# Minibinder design against a Bacillales SLAP domain-containing protein

The site on this SLAP domain-containing protein from Bacillales posed a mixed chemical problem. It was built largely of β-strands, with aromatic and aliphatic side chains lying among charged and polar groups. A binder had to cover the greasy patches while replacing the hydrogen bonds to water that any buried polar group would lose.

Target sequence: MMSFFGKRDKGINGRNAIAASNEHDVQAEFVRTSLMFHGDCDITKQEEYVYRFHHQKLPALKPNQISISGVKLTREEEDVIIVAFIRNSLEKAIRFEIVDIMIVDENGCVWAKKAFDLSSLGEIPALSSIVWRFLFEAGDILAESIPDEEWQIAFGWK

Starting 64-residue minibinder: MSEESLLEAFLKLLREAKKEGIKNIKDTYIEFKDDGIYITLKYEDDSDKDRYYSLNLPLKELEE

Co-folded model of the target and the binder:
């Protein structure tokens, strides 16, 4: 048994990657969150209705998940602004500090990346969502351009 | 040592997904479980069916 079994399939970070599954499995496990707006959010009733409409159309979460899902991408000269929902399906409030946000295309390529200080957001209550804006400046953009469509958000924190 | 482990895991997942030919990524999310954190990509295959591609990070490697 001197063979180095390890020259085979050691998983990423010492664990195996989980294979993709296309089954919309156990329906009873899906969770909805309530959309809330940050205290000084200055939006019109029409904008609020649009956000609630888009929020309701998002794929449902499972318990114990954090999701950041993009709503809109706007270009202003060399800047890019993303509006996204941050959804918390945990049964407890969460609080963010520094969160890395990446804009990725449908092929998984990273087009922009920036660390955001979300301390001012405060707590997101259990089973709640909030809409937030993320500004990417020219130095945060890794590609010559960012696609107007077919983009997603990937994220992580320390 | 692991202050950016979630971000590095996302980047590794994206690189592996690209090697596997995964396209049409539609959503990403993080799930907290008893045995670790799971980072998942939701994508559509060529038949417009939702598929999921995930990476597990054991709690032992997280300073949560």
């Amino acid at each position: 048994m001197m063979s180095f079994f390890g020259k085979r399939d050691k998983g990423i970070n010492g664990r195996n990657a989980i294979a993709a599954s296309n089954e919309h499995d156990v329906q009873a496990e899906f969770v909805r969150t309530s959309l809330m707006f940050h205290g000084d959010c200055d939006i019109t009733k029409q904008e609020e209705y649009v956000y609630r409409f888009h929020h309701q159309k998002l794929p449902a979460l499972k318990p114990n998940q954090i999701s950041i899902s993009g709503v809109k991408l706007t270009r202003e000269e060399e800047d890019v602004i993303i509006v996204a929902f941050i959804r918390n399906s945990l049964e407890k409030a969460i609080r963010f500090e520094i969160v890395d946000i990446m804009i990725v295309d449908e092929n998984g390529c990273v087009w922009a990346k920036k660390a955001f200080d979300l301390s001012s957001l405060g707590e997101i209550p259990a089973l709640s969502s909030i809409v937030w804006r993320f500004l990417f400046e020219a130095g945060d953009i890794l590609a010559e351009s960012i696609p107007d469509e077919e983009w997603q958000i990937a994220f992580g924190w320390k | 040592m692991s202050e950016e482990s979630l971000l590095e895991a996302f980047l590794k997942l994206l690189r592996e997904a690209k090697k596997e030919g995964i396209k049409n990524i539609k959503d990403t999310y993080i799930e907290f479980k008893d045995d670790g954190i799971y980072i998942t990509l939701k994508y559509e295959d060529d038949s417009d069916k939702d598929r999921y591609y995930s990476l597990n990070l054991p709690l032992k490697e997280l300073e949560e």

Nothing was measured in a laboratory, so every structure and outcome here is a computed prediction. A script chose the mutations, and each trial was made on and compared with the best design so far, called the reference. Mutations always refer to the binder, which initially met the target mainly through its first helix and first strand.

## Trial 1: N24R, F32L, K49Y

Together, N24R, F32L and K49Y were predicted to weaken binding, so the starting design remained the reference. Binder Phe32 had paired its backbone with target Asn64 and rested against target Ile66, Leu90 and Trp157, whereas the other two positions had little contact. The variant could not be placed reliably, leaving the cause unresolved.

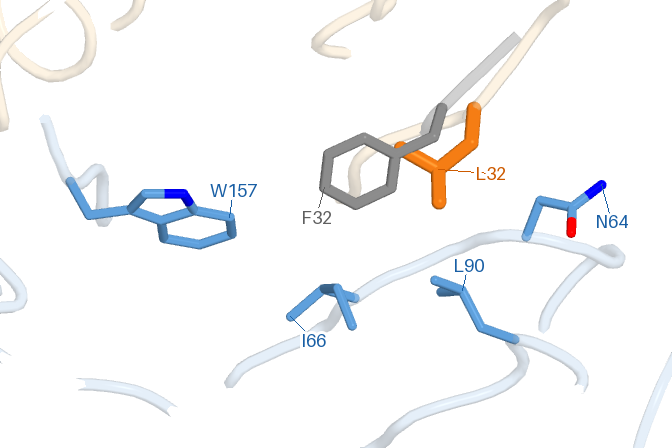
F32L near target Asn64, Ile66, Leu90 and Trp157, with the old side chain gray, the new one orange and target residues blue. Each close-up shows one of several predicted models, with close polar atoms joined by dashes; the description keeps to bonds found in a majority of the models.

## Trial 2: E16D, I25V

Predicted affinity fell with E16D and I25V, and both were dropped. The binder's helical Glu16 had made no lasting contact, while its loop residue Ile25 lay against target Gln152. No dependable pose emerged. Aspartate suits helices less well and valine has a shorter reach, so either could have contributed.

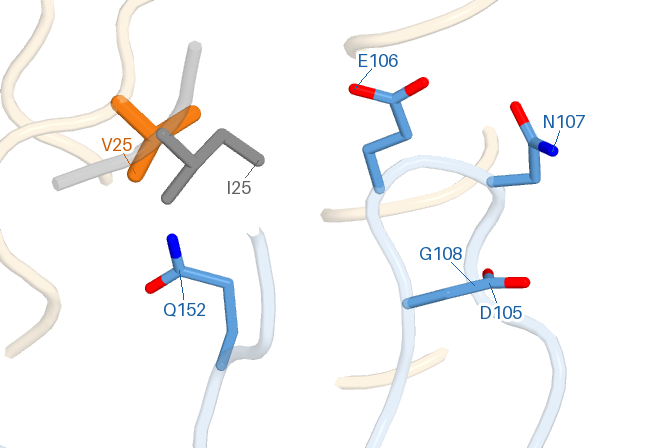
I25V with target Glu106, Asn107, Gly108 and Gln152.

## Trial 3: L6I, I22A

The pair L6I and I22A was expected to hurt and was not kept. Binder Leu6 had covered target Gly156 and Trp157, and binder Ile22, in a loop, had no regular partner. The variant's placement was uncertain, although isoleucine's branching near the backbone may have been awkward in the helix.

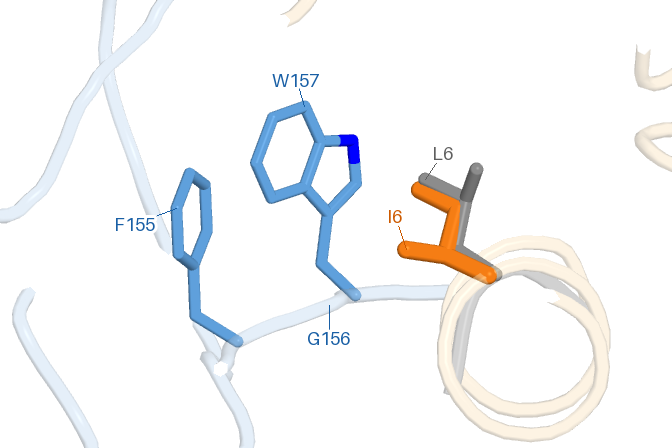
L6I beside target Phe155, Gly156 and Trp157.

## Trial 4: L6Q, L7A

The modelled interface improved with L6Q and L7A, which became part of the reference. Binder Gln6 stayed against target Gly156 and added a hydrogen bond to the target's Trp157 backbone, something leucine's side chain cannot do. Binder Leu7 had touched target Asp100 and Met102, whereas Ala7 sat against target Phe155.

The pose shifted, bringing binder Leu11, Leu14 and Arg15 onto target Val104, Gln152 and Gly108, respectively. The smaller alanine may have let the helix settle closer, but neither mutation was tested alone.

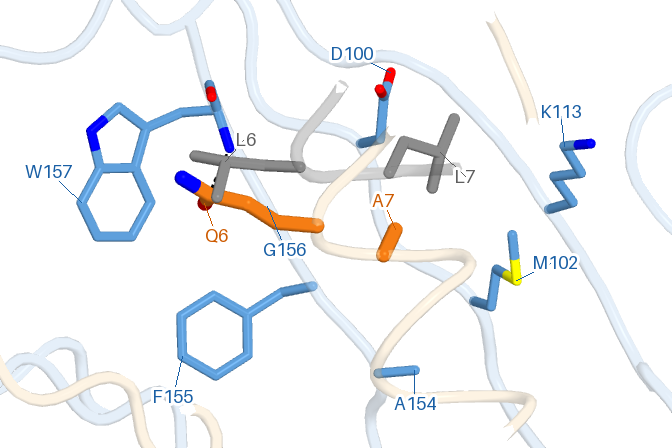
L6Q and L7A among target Asp100, Met102, Phe155, Gly156 and Trp157.

## Trial 5: A7T, Y43R

A7T with Y43R was predicted to impair binding severely, and the reference stood. Binder Ala7 had fitted against target Phe155, while Tyr43, on the binder's second strand, only grazed target Asn22. No reliable pose was found. Threonine may have crowded the helix contact, or losing the tyrosine may have disturbed the binder's own fold.

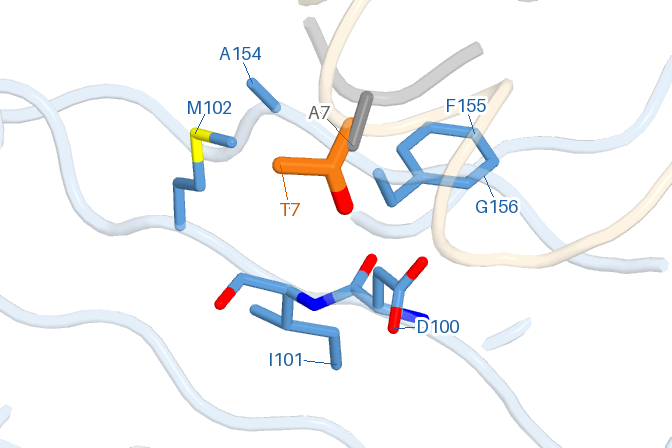
A7T with target Asp100, Met102, Phe155 and Gly156.

## Trial 6: Y29I, N56R, K60E

Predicted affinity rose sharply with Y29I, N56R and K60E, and all three were carried forward. On the binder's first strand, Tyr29 had lain against target Gln65 and Ser67; Ile29 kept only Gln65. Binder positions 56 and 60 had no persistent contact before or after.

In the shifted pose, binder Thr28 traded a backbone hydrogen bond with target Ser67 for a bond to the target's Ile68 backbone. Binder Glu31 hydrogen-bonded to target Gln65, and binder Glu8 reached target Met102. Isoleucine favors strands and may have steadied this edge, though its share of the gain was unknown.

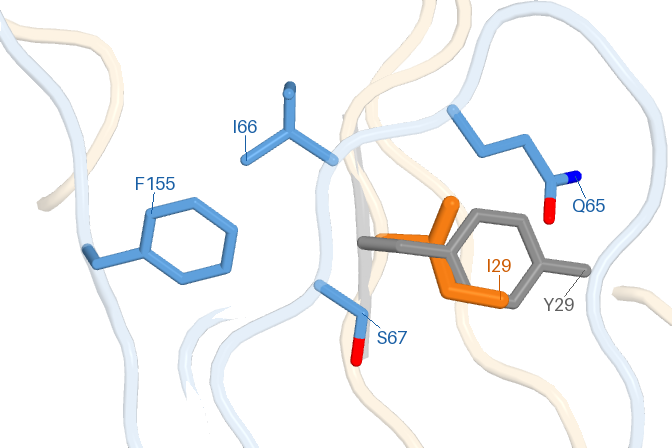
Y29I beside target Gln65, Ile66, Ser67 and Phe155.

## Trial 7: Q6K, T28V

Combining Q6K and T28V was expected to hurt badly, and neither was adopted. Both replaced residues that bonded to the target's backbone: binder Gln6 at Trp157, and binder Thr28 at Ile68 and Ile153. Valine resembles threonine in shape but lacks its hydroxyl. Without a trustworthy pose, the loss could not be divided between the two.

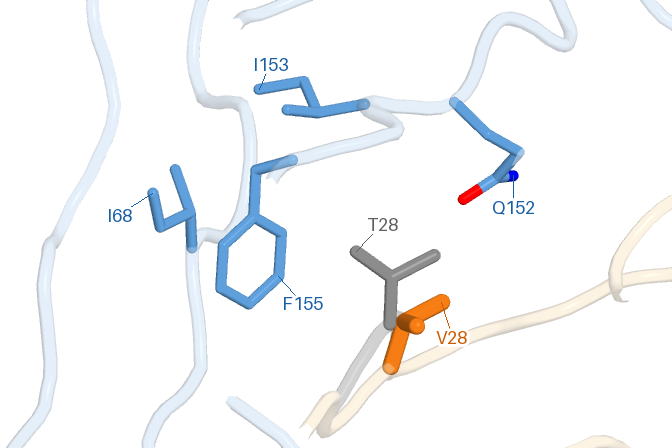
T28V with target Ile68, Gln152, Ile153 and Phe155.

## Trial 8: L11V, T28V

With L11V and T28V the modelled interface deteriorated, leaving the reference unchanged. Binder Leu11 had spanned target Met102, Val104 and Val110, but the shorter valine reached only Val110. Binder Val28 lay against target Gln152 and Phe155 without threonine's hydrogen bonds. The pose also moved, and binder Leu14 lost target Gln152. Thinner nonpolar packing and unpartnered backbone groups were both plausible costs.

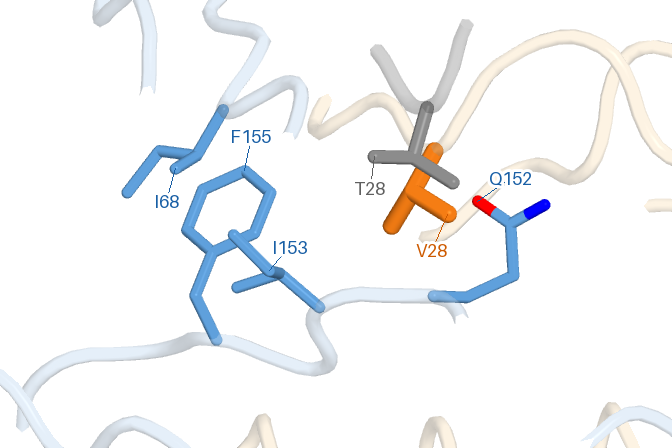
T28V near target Ile68, Gln152, Ile153 and Phe155.

## Trial 9: I30F, E31Y, R56T

I30F, E31Y and R56T were predicted to weaken binding greatly and were discarded. Binder Ile30 had paired its backbone with target Ile66 and packed against target Phe155 and Trp157. Binder Glu31 had hydrogen-bonded to target Gln65, while binder Arg56 had no stable partner. Adjacent aromatic rings may have been too bulky for this strand, but the variant's position was too uncertain to tell.

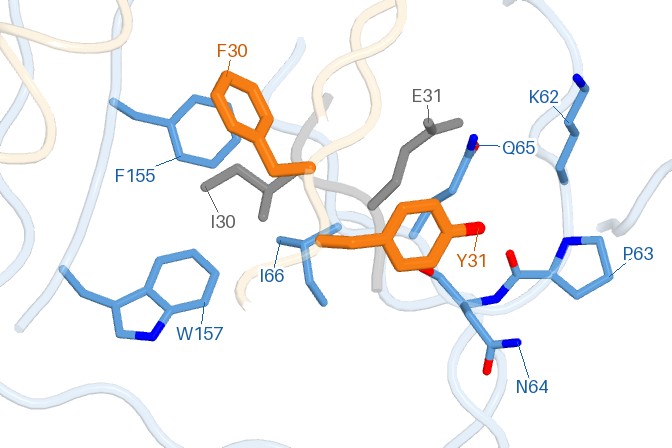
I30F and E31Y with target Gln65, Ile66, Phe155 and Trp157.

## Trial 10: R15L, L55K

Predicted affinity dropped with R15L and L55K, so the reference was retained. The binder's helical Arg15 had hydrogen-bonded to the backbone of target Gly108; leucine still touched that residue but could not make the bond. Binder Lys55 lost leucine's faint contact with target Ile18, and a pose shift separated binder Leu14 from target Gln152. The exposed loop backbone probably suited a polar partner better.

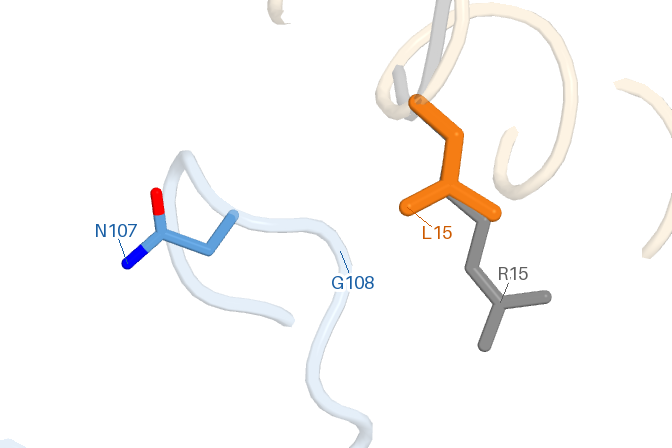
R15L beside target Asn107 and Gly108.

## Trial 11: K26R, Y52R

K26R plus Y52R was predicted to impair binding heavily and went no further. Binder Lys26 had just brushed target Pro59, and Tyr52, on the binder's third strand, had leaned on target Lys62. No credible pose remained. Replacing the ring with a positive charge near that lysine might have caused repulsion.

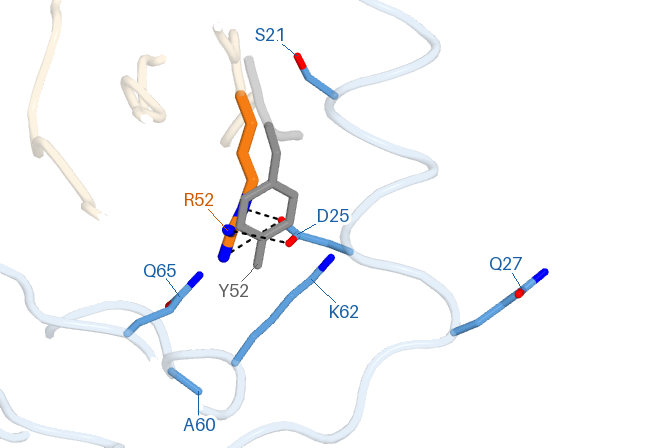
Y52R with target Asp25, Gln27, Ala60, Lys62 and Gln65.

## Trial 12: F10I, K42V

F10I and K42V were predicted to strengthen binding, and the variant became the reference. Binder Ile10 covered target Ala154 and Phe155 as phenylalanine had, with less bulk. On the binder's second strand, Val42 kept lysine's contact with target Pro59 but lost its hydrogen bond to the target's Ala60 backbone.

As the pose shifted, binder Glu20 and Ile22 met target Phe5, and binder Ile29 met target Leu61. Binder Ala7 left target Asp100, and binder Ile25 and Thr28 lost hydrogen bonds to target Gln152 and Ile68, respectively. The new packing may have outweighed these losses.

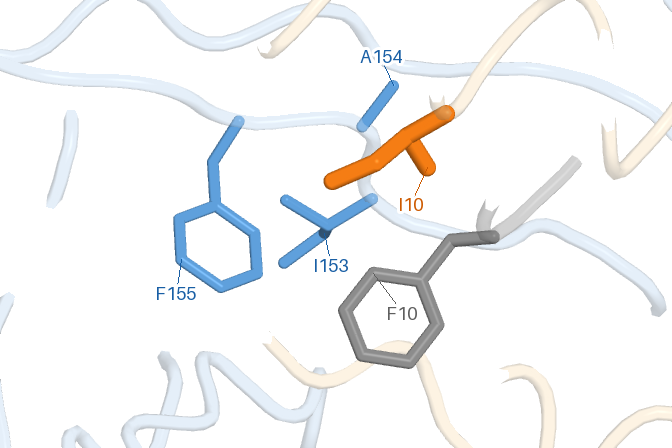
F10I against target Ile153, Ala154 and Phe155.

## Trial 13: E3S, F32I

The modelled interface improved on introducing E3S and F32I, and both joined the reference. Binder Glu3 had sat against target Asp100, Gly156 and Trp157. Serine kept those neighbors and hydrogen-bonded to Asp100, plausibly relieving repulsion between like charges. Binder Glu4 gained a salt bridge with target Lys113, and binder Thr28 regained its backbone bond to target Ser67.

Binder Ile32 retained only target Trp157, giving up phenylalanine's other packing and its backbone pairing with target Asn64. Those contacts were apparently dispensable in this combination.

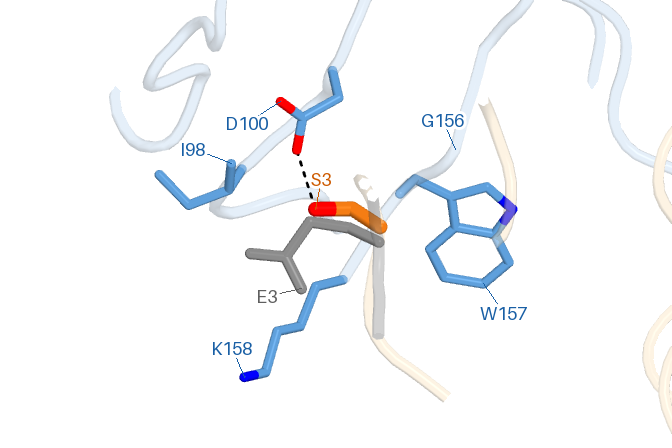
E3S with target Ile98, Asp100, Gly156 and Trp157.

## Trial 14: I25Y, I30F

I25Y and I30F made predicted affinity fall steeply and were rejected. Binder Tyr25 still touched target Gln152. Binder Phe30 kept the backbone pairing with target Ile66 and extended its packing from target Phe155 to Ile66 and Trp157. However, binder Ala7 and Thr28 lost their hydrogen bonds to the target backbone at Phe155 and Ile153, respectively. The added bulk may have gained local contact at the expense of close fit elsewhere.

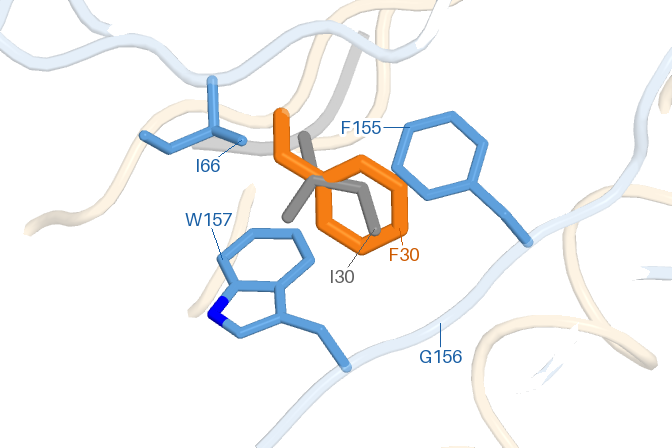
I30F among target Ile66, Phe155, Gly156 and Trp157.

## Trial 15: A7M, I32L

The modelled interface deteriorated markedly with A7M and I32L, and the reference held. Binder Met7 reached target Asp100 and Met102 as well as Phe155, but alanine's backbone hydrogen bond with Phe155 disappeared. Binder Leu32 only skimmed target Asn64 and Trp157, loosening isoleucine's contact with the tryptophan. Binder Glu4 also lost its backbone bond to target Asp100, and binder Lys18 left target Glu106 and Gly108, suggesting that methionine propped the helix away.

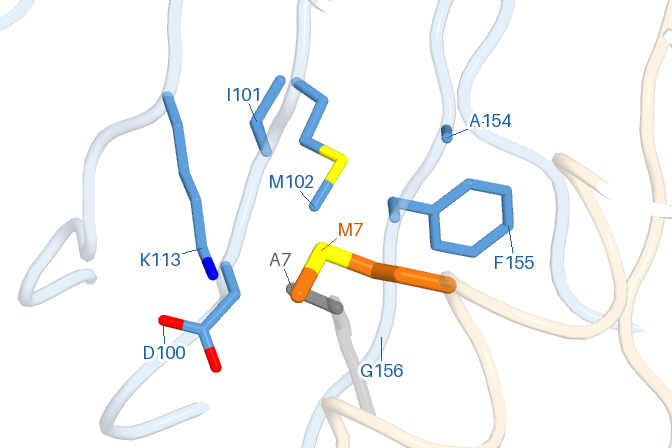
A7M with target Asp100, Met102, Phe155 and Gly156.

## Trial 16: Q6K, K26R, K49E

Q6K, K26R and K49E together were expected to hurt, and none was kept. Binder Lys6 preserved glutamine's contacts with target Gly156 and Trp157. Binder Arg26 stayed on target Pro59 and added a hydrogen bond to the target's Lys57 backbone, while binder position 49 remained out of contact. Binder Thr28 lost its backbone bond to target Ser67, but the contacts did not clearly explain the result.

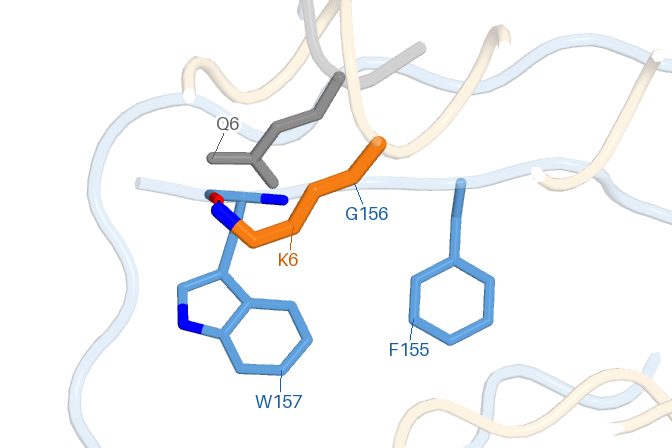
Q6K beside target Phe155, Gly156 and Trp157.

## Trial 17: Q6R, L11F

A large fall in predicted affinity followed Q6R and L11F, so both were set aside. Binder Gln6 had bonded to the backbone of target Trp157, and binder Leu11 had covered target Met102, Val104 and Val110. The variant had no convincing pose. Both replacements were larger and may have overfilled the helix's contact face.

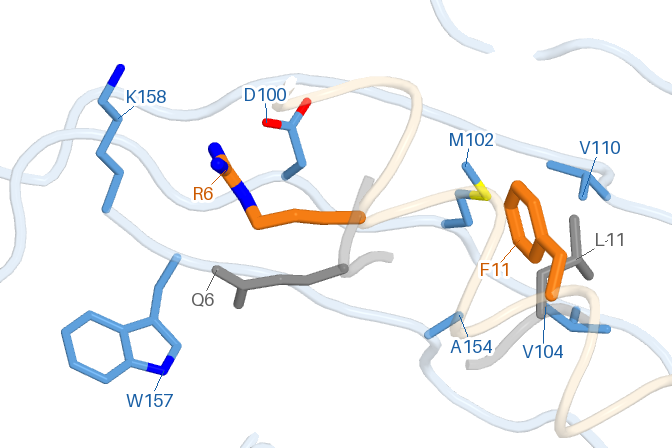
Q6R and L11F with target Met102, Val104, Val110 and Trp157.

## Trial 18: A7K, T28D

A7K and T28D were predicted to weaken binding drastically and were not retained. Binder Ala7 had lain against target Phe155, and binder Thr28 had hydrogen-bonded to target Ser67 and Ile153. The complex could not be modelled with confidence. Burying charged groups at these close contacts would probably have been costly.

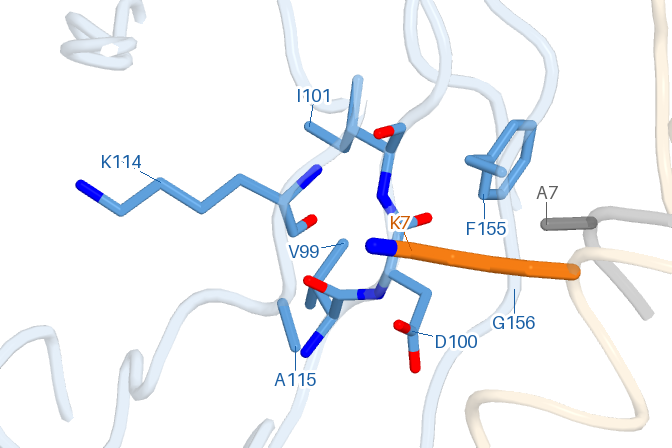
A7K with target Asp100, Ile101, Phe155 and Gly156.

## The final design

The best design came from trial 13 and carried E3S, L6Q, L7A, F10I, Y29I, F32I, K42V, N56R and K60E. Its interface was modelled confidently, and its predicted binding was far stronger than that of the starting design.

Final sequence: MSSESQAEAILKLLREAKKEGIKNIKDTIIEIKDDGIYITLVYEDDSDKDRYYSLRLPLEELEE

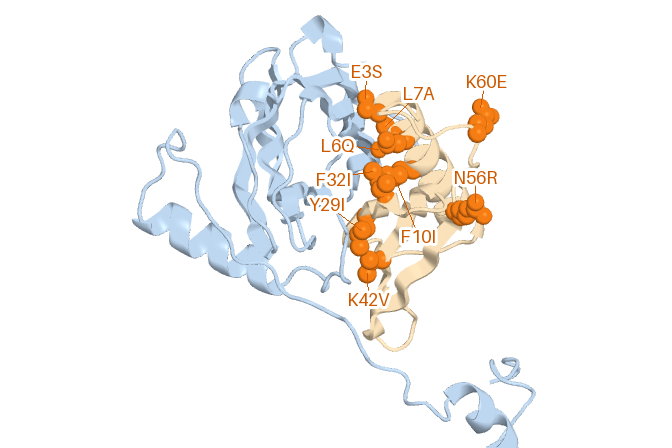
The whole final complex, with the target pale blue, the binder pale orange and side chains that differ from the start as orange spheres.

## What the predictions favored at this site

Because mutations always came in groups, preferences at single positions were inferred. On the binder's helix, the predictions favored small Ala7 against target Phe155, flanked by polar Ser3 at target Asp100 and neutral Gln6 at the target's Trp157 backbone. Medium-sized aliphatic side chains suited the nonpolar surface, with Ile10 over target Ala154 and Phe155, and Leu11 over target Met102, Val104 and Val110. Binder Arg15 supplied a hydrogen-bond donor for target Gly108.

On the binder's first strand, Asp27 formed a salt bridge with target Arg87, and Thr28 offered a hydroxyl to the target's Ile153 backbone. Compact, branched isoleucines were favored at positions 29, 30 and 32, with Ile30 pairing its backbone with target Ile66.

The predictions argued against anything larger than alanine at binder position 7, a positive charge at 6, valine or phenylalanine at 11, valine or aspartate at 28, and phenylalanine at 30. Overall, they favored a close fit that satisfied the target's backbone groups over extra contact from bulkier side chains.